How does a small helical protein grip a surface that mixes aromatic rings, small polar side chains and flexible lysines? Rings favour burial, while polar groups stripped of water need new partners. This is the problem posed by the target, a PilZ domain-containing protein from Nitrospirota. All structures and binding effects here are computed predictions, not experimental findings.

The target sequence is: MSMRKKKRSFEDTRKWYRYQFFGNATVTAVKENVVFSTTIANISLSGIGLYSPVPIGTGKKVEIKVSFINRHGKVKEDVTTGVIDWQTKFKKNYLLGIIFDEELNTTNQPNLIEHLIWLINTYNWPQPYKDKRIATL

The starting design, an 87-residue minibinder and our initial lead, is: QLSELEALFSDAAEKAFLSKMQGDDFGKGVKDGIEFLDLVLEFLEEADPDSPFTKHVKMNLEYIKANPDNPVVQKIAESFLKVFADN

Co-folded model of the target and the binder:
């Protein structure tokens, strides 16, 4: 019997694909009195990678406003929240890995989800792994 | 891998910045940010022309050039130059 049926195999499929995403993020860390806008490094259903001019610190809460150009050439924005999961030095800046408090969804981030679905289908990007994780184990 | 996609984009952006610095052409405005991104796209197309990411950047840059007065377009163009020019 292969280990593929155990929770460890299930955990191996929990990783969501991280997509390169062309857009801007405005980051607010209220308790740290930090606000900045930056370029997005990558995004998934569960998190976002951002460049940052300053360190914020792991475990700190942030609000993230994502701004982008949709398939119709219109500027769209959606807001989410998350927690700094990891932070590392990147040249003279920082790269922040943020885990969202809730997965991106069509109710709270309708424009962002619509755009991601379009990108994935149009450019034949890998599908998210979420559905495999939930159903089989 | 996570770092491969980020490395490709970061490398192209570094090459674009260094190429422009030779001519002292970079200002700090939206137009300079658009010109920087245009150079980044050139390096992406040389490095990985068939990449879905390269095609996506090209499409977005076309929209940005067509809508230079939009405030969010301006933020995208300016912040990108800031991220890579400061390093």
């Amino acid at each position: 019997m292969s280990m593929r049926k155990k929770k460890r195999s299930f955990e191996d499929t929990r990783k969501w694909y991280r997509y390169q995403f062309f857009g801007n993020a405005t980051v607010t860390a209220v308790k740290e009195n930090v606000v900045f806008s930056t370029t997005i490094a990558n995004i998934s259903l569960s998190g976002i990678g951002l460049y940052s001019p300053v360190p914020i610190g792991t475990g700190k809460k942030v609000e993230i406003k994502v701004s982008f150009i949709n398939r119709h050439g219109k500027v769209k924005e959606d807001v989410t929240t998350g927690v700094i999961d990891w932070q590392t030095k990147f040249k003279k800046n920082y790269l922040l890995g943020i885990i969202f408090d809730e997965e991106l969804n069509t109710t709270n981030q309708p424009n962002l989800i619509e755009h991601l679905i379009w990108l994935i289908n149009t450019y034949n990007w890998p599908q998210p792994y979420k559905d495999k994780r939930i159903a089989t184990l | 891998q996570l770092s491969e996609l980020e490395a490709l984009f970061s490398d192209a952006a570094e090459k674009a910045f260094l190429s422009k610095m030779q001519g002292d052409d970079f200002g700090k405005g939206v137009k300079d940010g658009i010109e920087f991104l245009d150079l980044v796209l050139e390096f992406l197309e040389e490095a990985d022309p068939d990449s879905p990411f390269t095609k996506h950047v090209k499409m977005n840059l076309e929209y940005i050039k067509a809508n230079p007065d939009n405030p969010v377009v301006q933020k995208i163009a300016e912040s990108f130059l800031k991220v890579f020019a400061d390093n």

Is complex formation favoured or disfavoured by the binder edit F53L? Disfavoured, the prediction says. F53, in helix 3, rests against the target's Q20, and with leucine no reliable pose emerges. A flat ring may suit the glutamine better than a branched chain does.

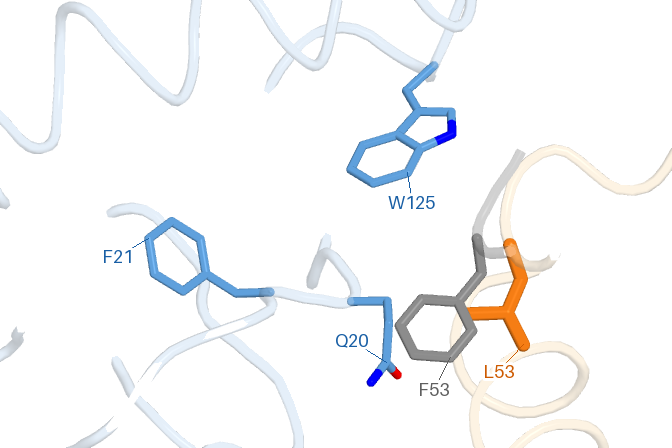
F53L beside target Q20, F21 and W125, with the old side chain gray, the new one orange and target residues blue. Throughout, dashed lines are the polar contacts of just the one model drawn; the discussion ignores those that don't recur across predictions.

Does F53E weaken the interaction? Yes, it is predicted to. Glutamate could in principle hydrogen-bond to target Q20, but the placement is again uncertain. Losing the ring is the plausible common cause, and F53 stays.

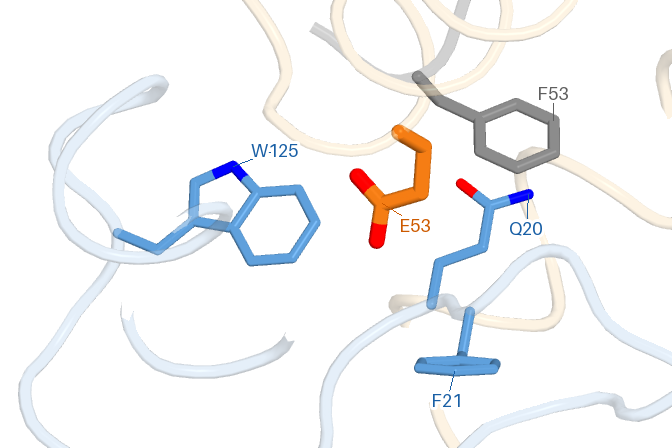
F53E with target Q20, F21 and W125.

Would S79Y outcompete the current lead? No, it is expected to lose. S79, in helix 4, hydrogen-bonds to target N24 and touches T38. Tyrosine holds its hydroxyl much farther out and may crowd these strands, although the model cannot place this candidate securely.

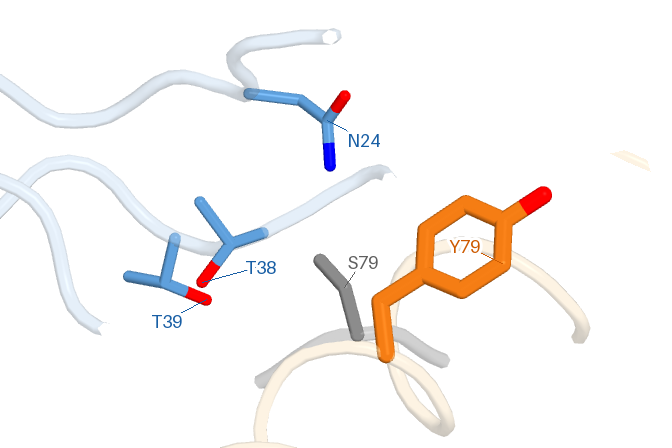
S79Y laid onto the earlier pose, near target N24, T38 and T39.

Is binding favoured or disfavoured by S79Q? Disfavoured in the model, with no dependable pose. Glutamine can hydrogen-bond too, so polarity alone seems insufficient beside target N24. The compact serine is kept.

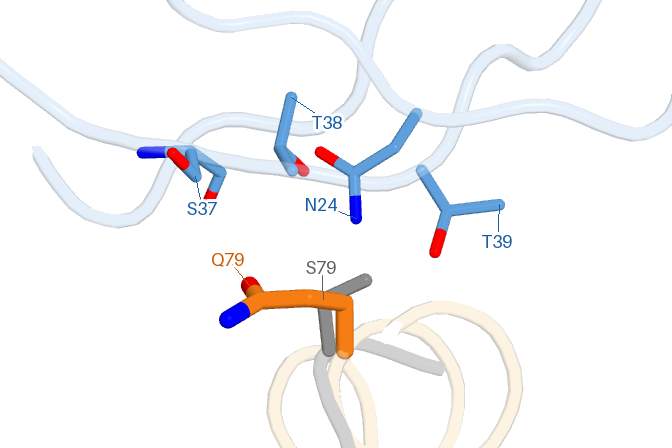
S79Q with target N24, S37, T38 and T39.

Does M59F weaken the interaction? No, the predicted interaction tightens. In helix 3, methionine lies against target W118, whereas phenylalanine, in a different binder pose, nestles among Q20, F21, F22, Y123 and W125. A rigid ring probably fills this aromatic cluster better than a flexible chain. This candidate becomes the current lead.

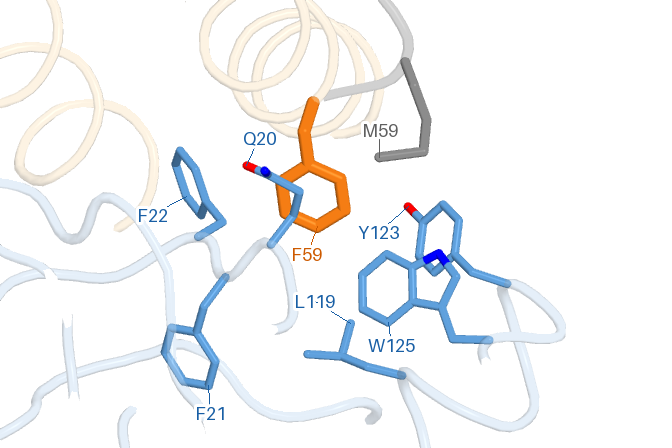
M59F, with the old binder laid onto the new pose, among target Q20, F21, F22, Y123 and W125.

Would a candidate with Y63D, V72A and S79V outcompete the current lead? No, it is predicted to lose heavily. In the lead, Y63 meets target F22, V72 covers I69 and V75, and S79 grazes N24, T38 and T39. The candidate has no trustworthy pose. A charge beside F22 or a smaller hydrophobic contact at position 72 could be costly, but the three edits cannot be separated.

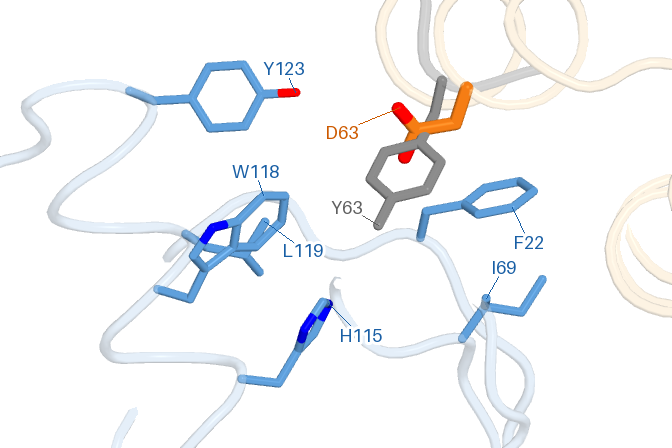
Y63D with target F22, I69, W118 and Y123.

Is complex formation favoured or disfavoured by Y63H? Favoured, by prediction. Histidine keeps this helix 3 position against target F22, suggesting that a smaller ring is enough. Elsewhere, binder F9, E14 and I76 gain contact with target Y51, F90 and N24 respectively, while binder F84 leaves F90. The benefit may come from this resettling, and H63 is carried forward.

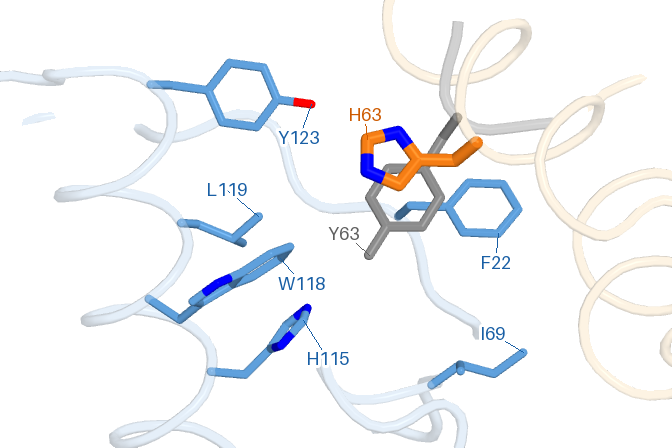
Y63H with target F22, I69, W118 and Y123.

Does E6M weaken the interaction? Yes, the model weakens it greatly and finds no convincing pose. E6, in helix 1, has no lasting target contact in the current lead, so the contacts do not explain the loss.

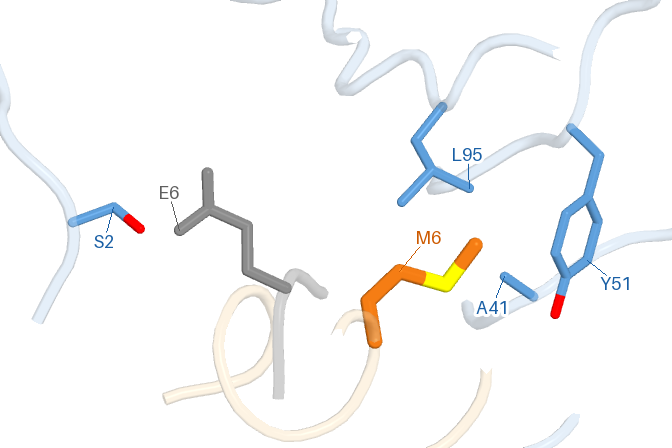
E6M laid onto the earlier pose, near target A41, Y51 and L95.

Would F80I outcompete the current lead? No, it is expected to fall far behind. F80, in helix 4, lies over target T39, and isoleucine leaves the docking unresolved. Both side chains are hydrophobic, so shape probably matters here.

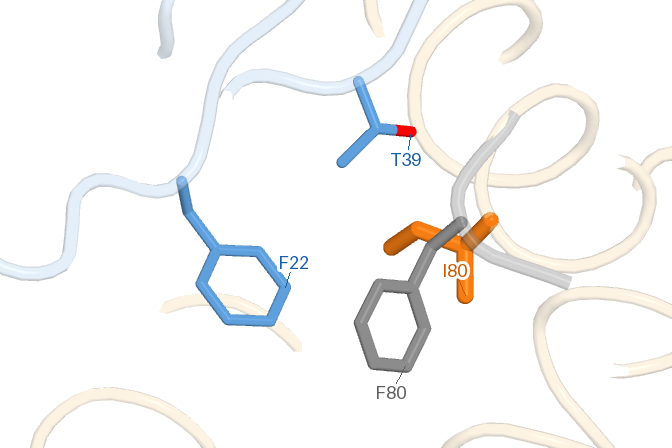
F80I with target F22 and T39.

Is binding favoured or disfavoured by E6M, F9L and F53Y together? Favoured, according to the model. M6 brushes target K91, L9 gives up the contacts F9 made with Y51, F90 and L95, and Y53 reaches F90, where F53 had no steady partner in the lead. As the pose shifts, binder H56 hydrogen-bonds to the target's I40 backbone, and binder V83 gains contact with T39 and a backbone hydrogen bond to N93. Binder L5, E14 and L18 release target W86, F90 and K91 respectively.

No single edit can take the credit, but E6M, so damaging alone, is tolerated in this company. All three enter the current lead.

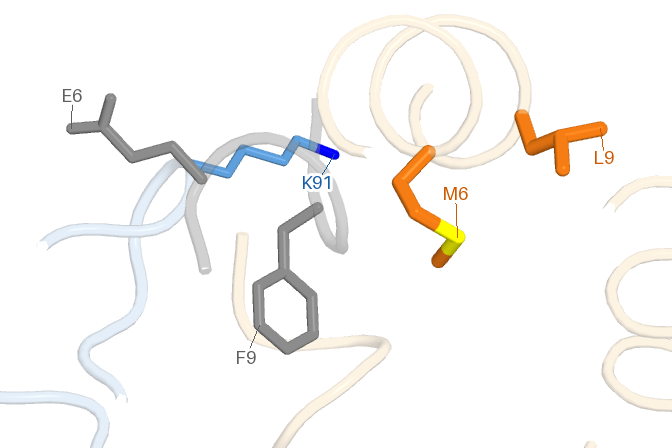
F9L and E6M, with the old binder laid onto the new pose, near target K91.

Do M6E, F59Q and E62A weaken the interaction? Yes, the predicted weakening is large. The pose changes, and Q59 only skims target W118 and Y123, abandoning the cluster that held F59. E6 loses the faint contact with target K91, and position 62 has no steady partner either way. Losing the ring is the likeliest cause, though it is not isolated.

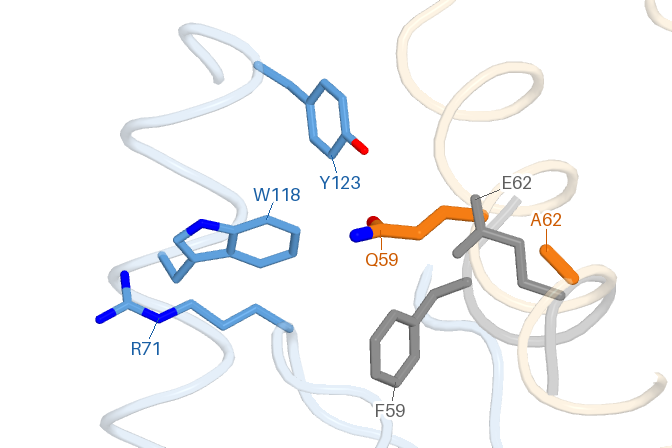
F59Q and E62A, with the old binder laid onto the new pose, near target R71, W118 and Y123.

Would F80R outcompete the current lead? No, it should lose by a wide margin in the model, which cannot settle on a pose. Arginine replaces the ring over target T39 with a flexible, charged chain that is probably costly to bury.

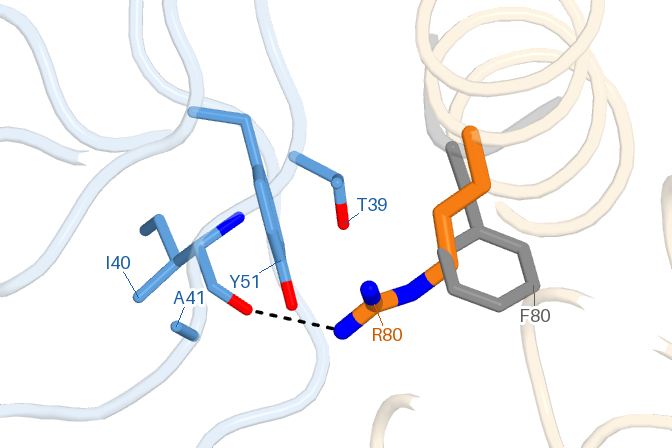
F80R with target T39, I40, A41 and Y51.

Is complex formation favoured or disfavoured by F80Y? Strongly disfavoured, the prediction says, again without a credible pose. The ring survives, and only a hydroxyl is added. Taken with isoleucine and arginine, this suggests that the space by target T39 fits phenylalanine closely, so F80 stays.

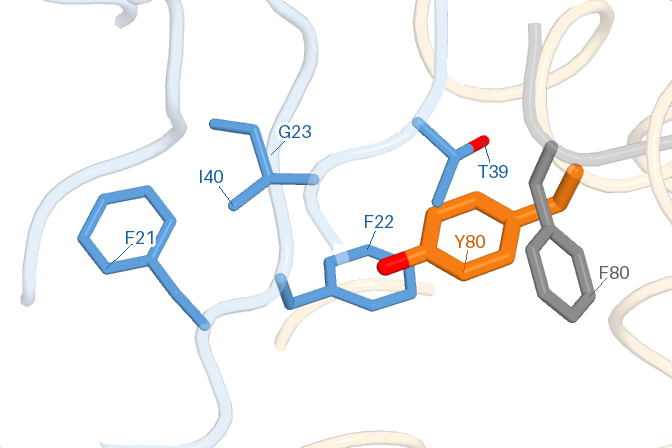
F80Y with target F21, F22, G23, T39 and I40.

Do P52E, H56M and V83M weaken the interaction? Yes, in the model they do. H56 hydrogen-bonds to target T39 and the I40 backbone, bonds to Q20 through its own backbone, and touches A41 and Y51. Methionine retains only Y51. E52 loses proline's slight contact with target R4, while M83 keeps valine's contacts. A new salt bridge from binder D86 to target K92 does not rescue the candidate. The lost histidine network is the main suspect, though the edits share the outcome.

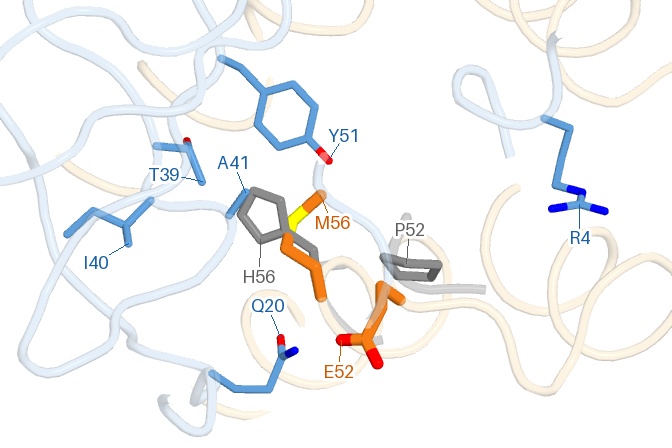
H56M and P52E with target R4, Q20, T39, I40, A41 and Y51.

Would L5E outcompete the current lead? Yes, it is predicted to. Neither side chain at this helix 1 position holds a steady target contact. The pose shifts and binder V83 loses its backbone bond to target N93, so the contacts do not account for the gain. Glutamate may simply suit exposure to water better, and it is carried forward.

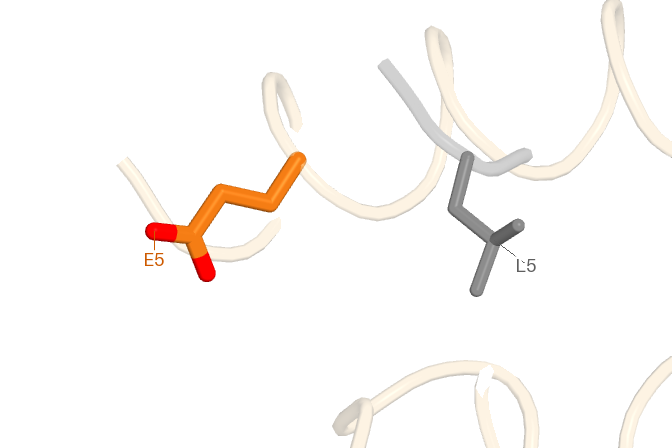
L5E, with the old binder laid onto the new pose and no target residue close enough to draw.

Is binding favoured or disfavoured by V30I? Neither, as predicted formation is about the same. This helix 2 position makes no steady target contact before or after, so the extra carbon seems to matter little. V30 stays.

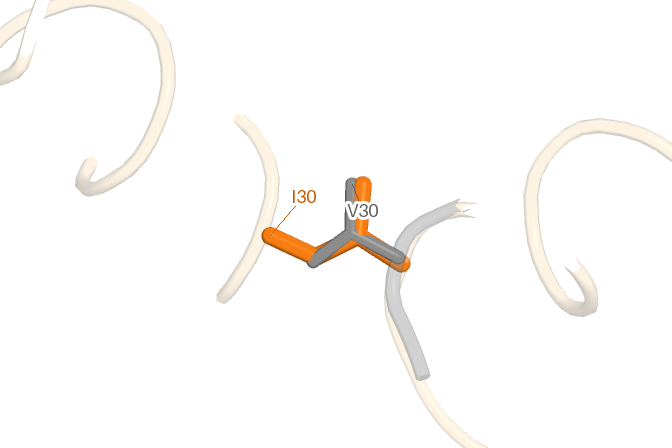
V30I, with no target residue close enough to draw.

The best design overall carries L5E, E6M, F9L, F53Y, M59F and Y63H. It has a confidently modelled interface and is predicted to bind far better than the start.

Its sequence is: QLSEEMALLSDAAEKAFLSKMQGDDFGKGVKDGIEFLDLVLEFLEEADPDSPYTKHVKFNLEHIKANPDNPVVQKIAESFLKVFADN

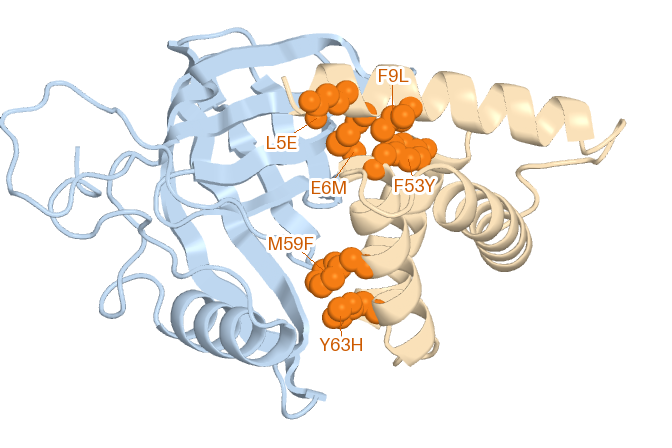
The final complex, with the target pale blue, the binder pale orange and the side chains that differ from the start as orange spheres.

So what does this target want? The predictions favour an interface carried by binder helices 3 and 4, with phenylalanine at 59 in the target's aromatic cluster and phenylalanine at 80 over T39. They favour a small ring at 63 against target F22 and a compact serine at 79 beside T38 and T39. Histidine at 56, which ends up hydrogen-bonding to target Q20 and Y51, also looks worth keeping. Binder I64, V72, V73 and I76 cover the hydrophobic patch of target F22, I69 and V75, while V83 and F84 meet Y51 and F90. Binder E14 forms a salt bridge with target K91.

The predictions argue against replacing F80, even with tyrosine, against longer side chains at 79, and against giving up the ring at 53 or, probably, at 59. In helix 1 they favour glutamate at 5 and accept methionine at 6 only alongside other edits, so judge a change there in the context of the whole pose.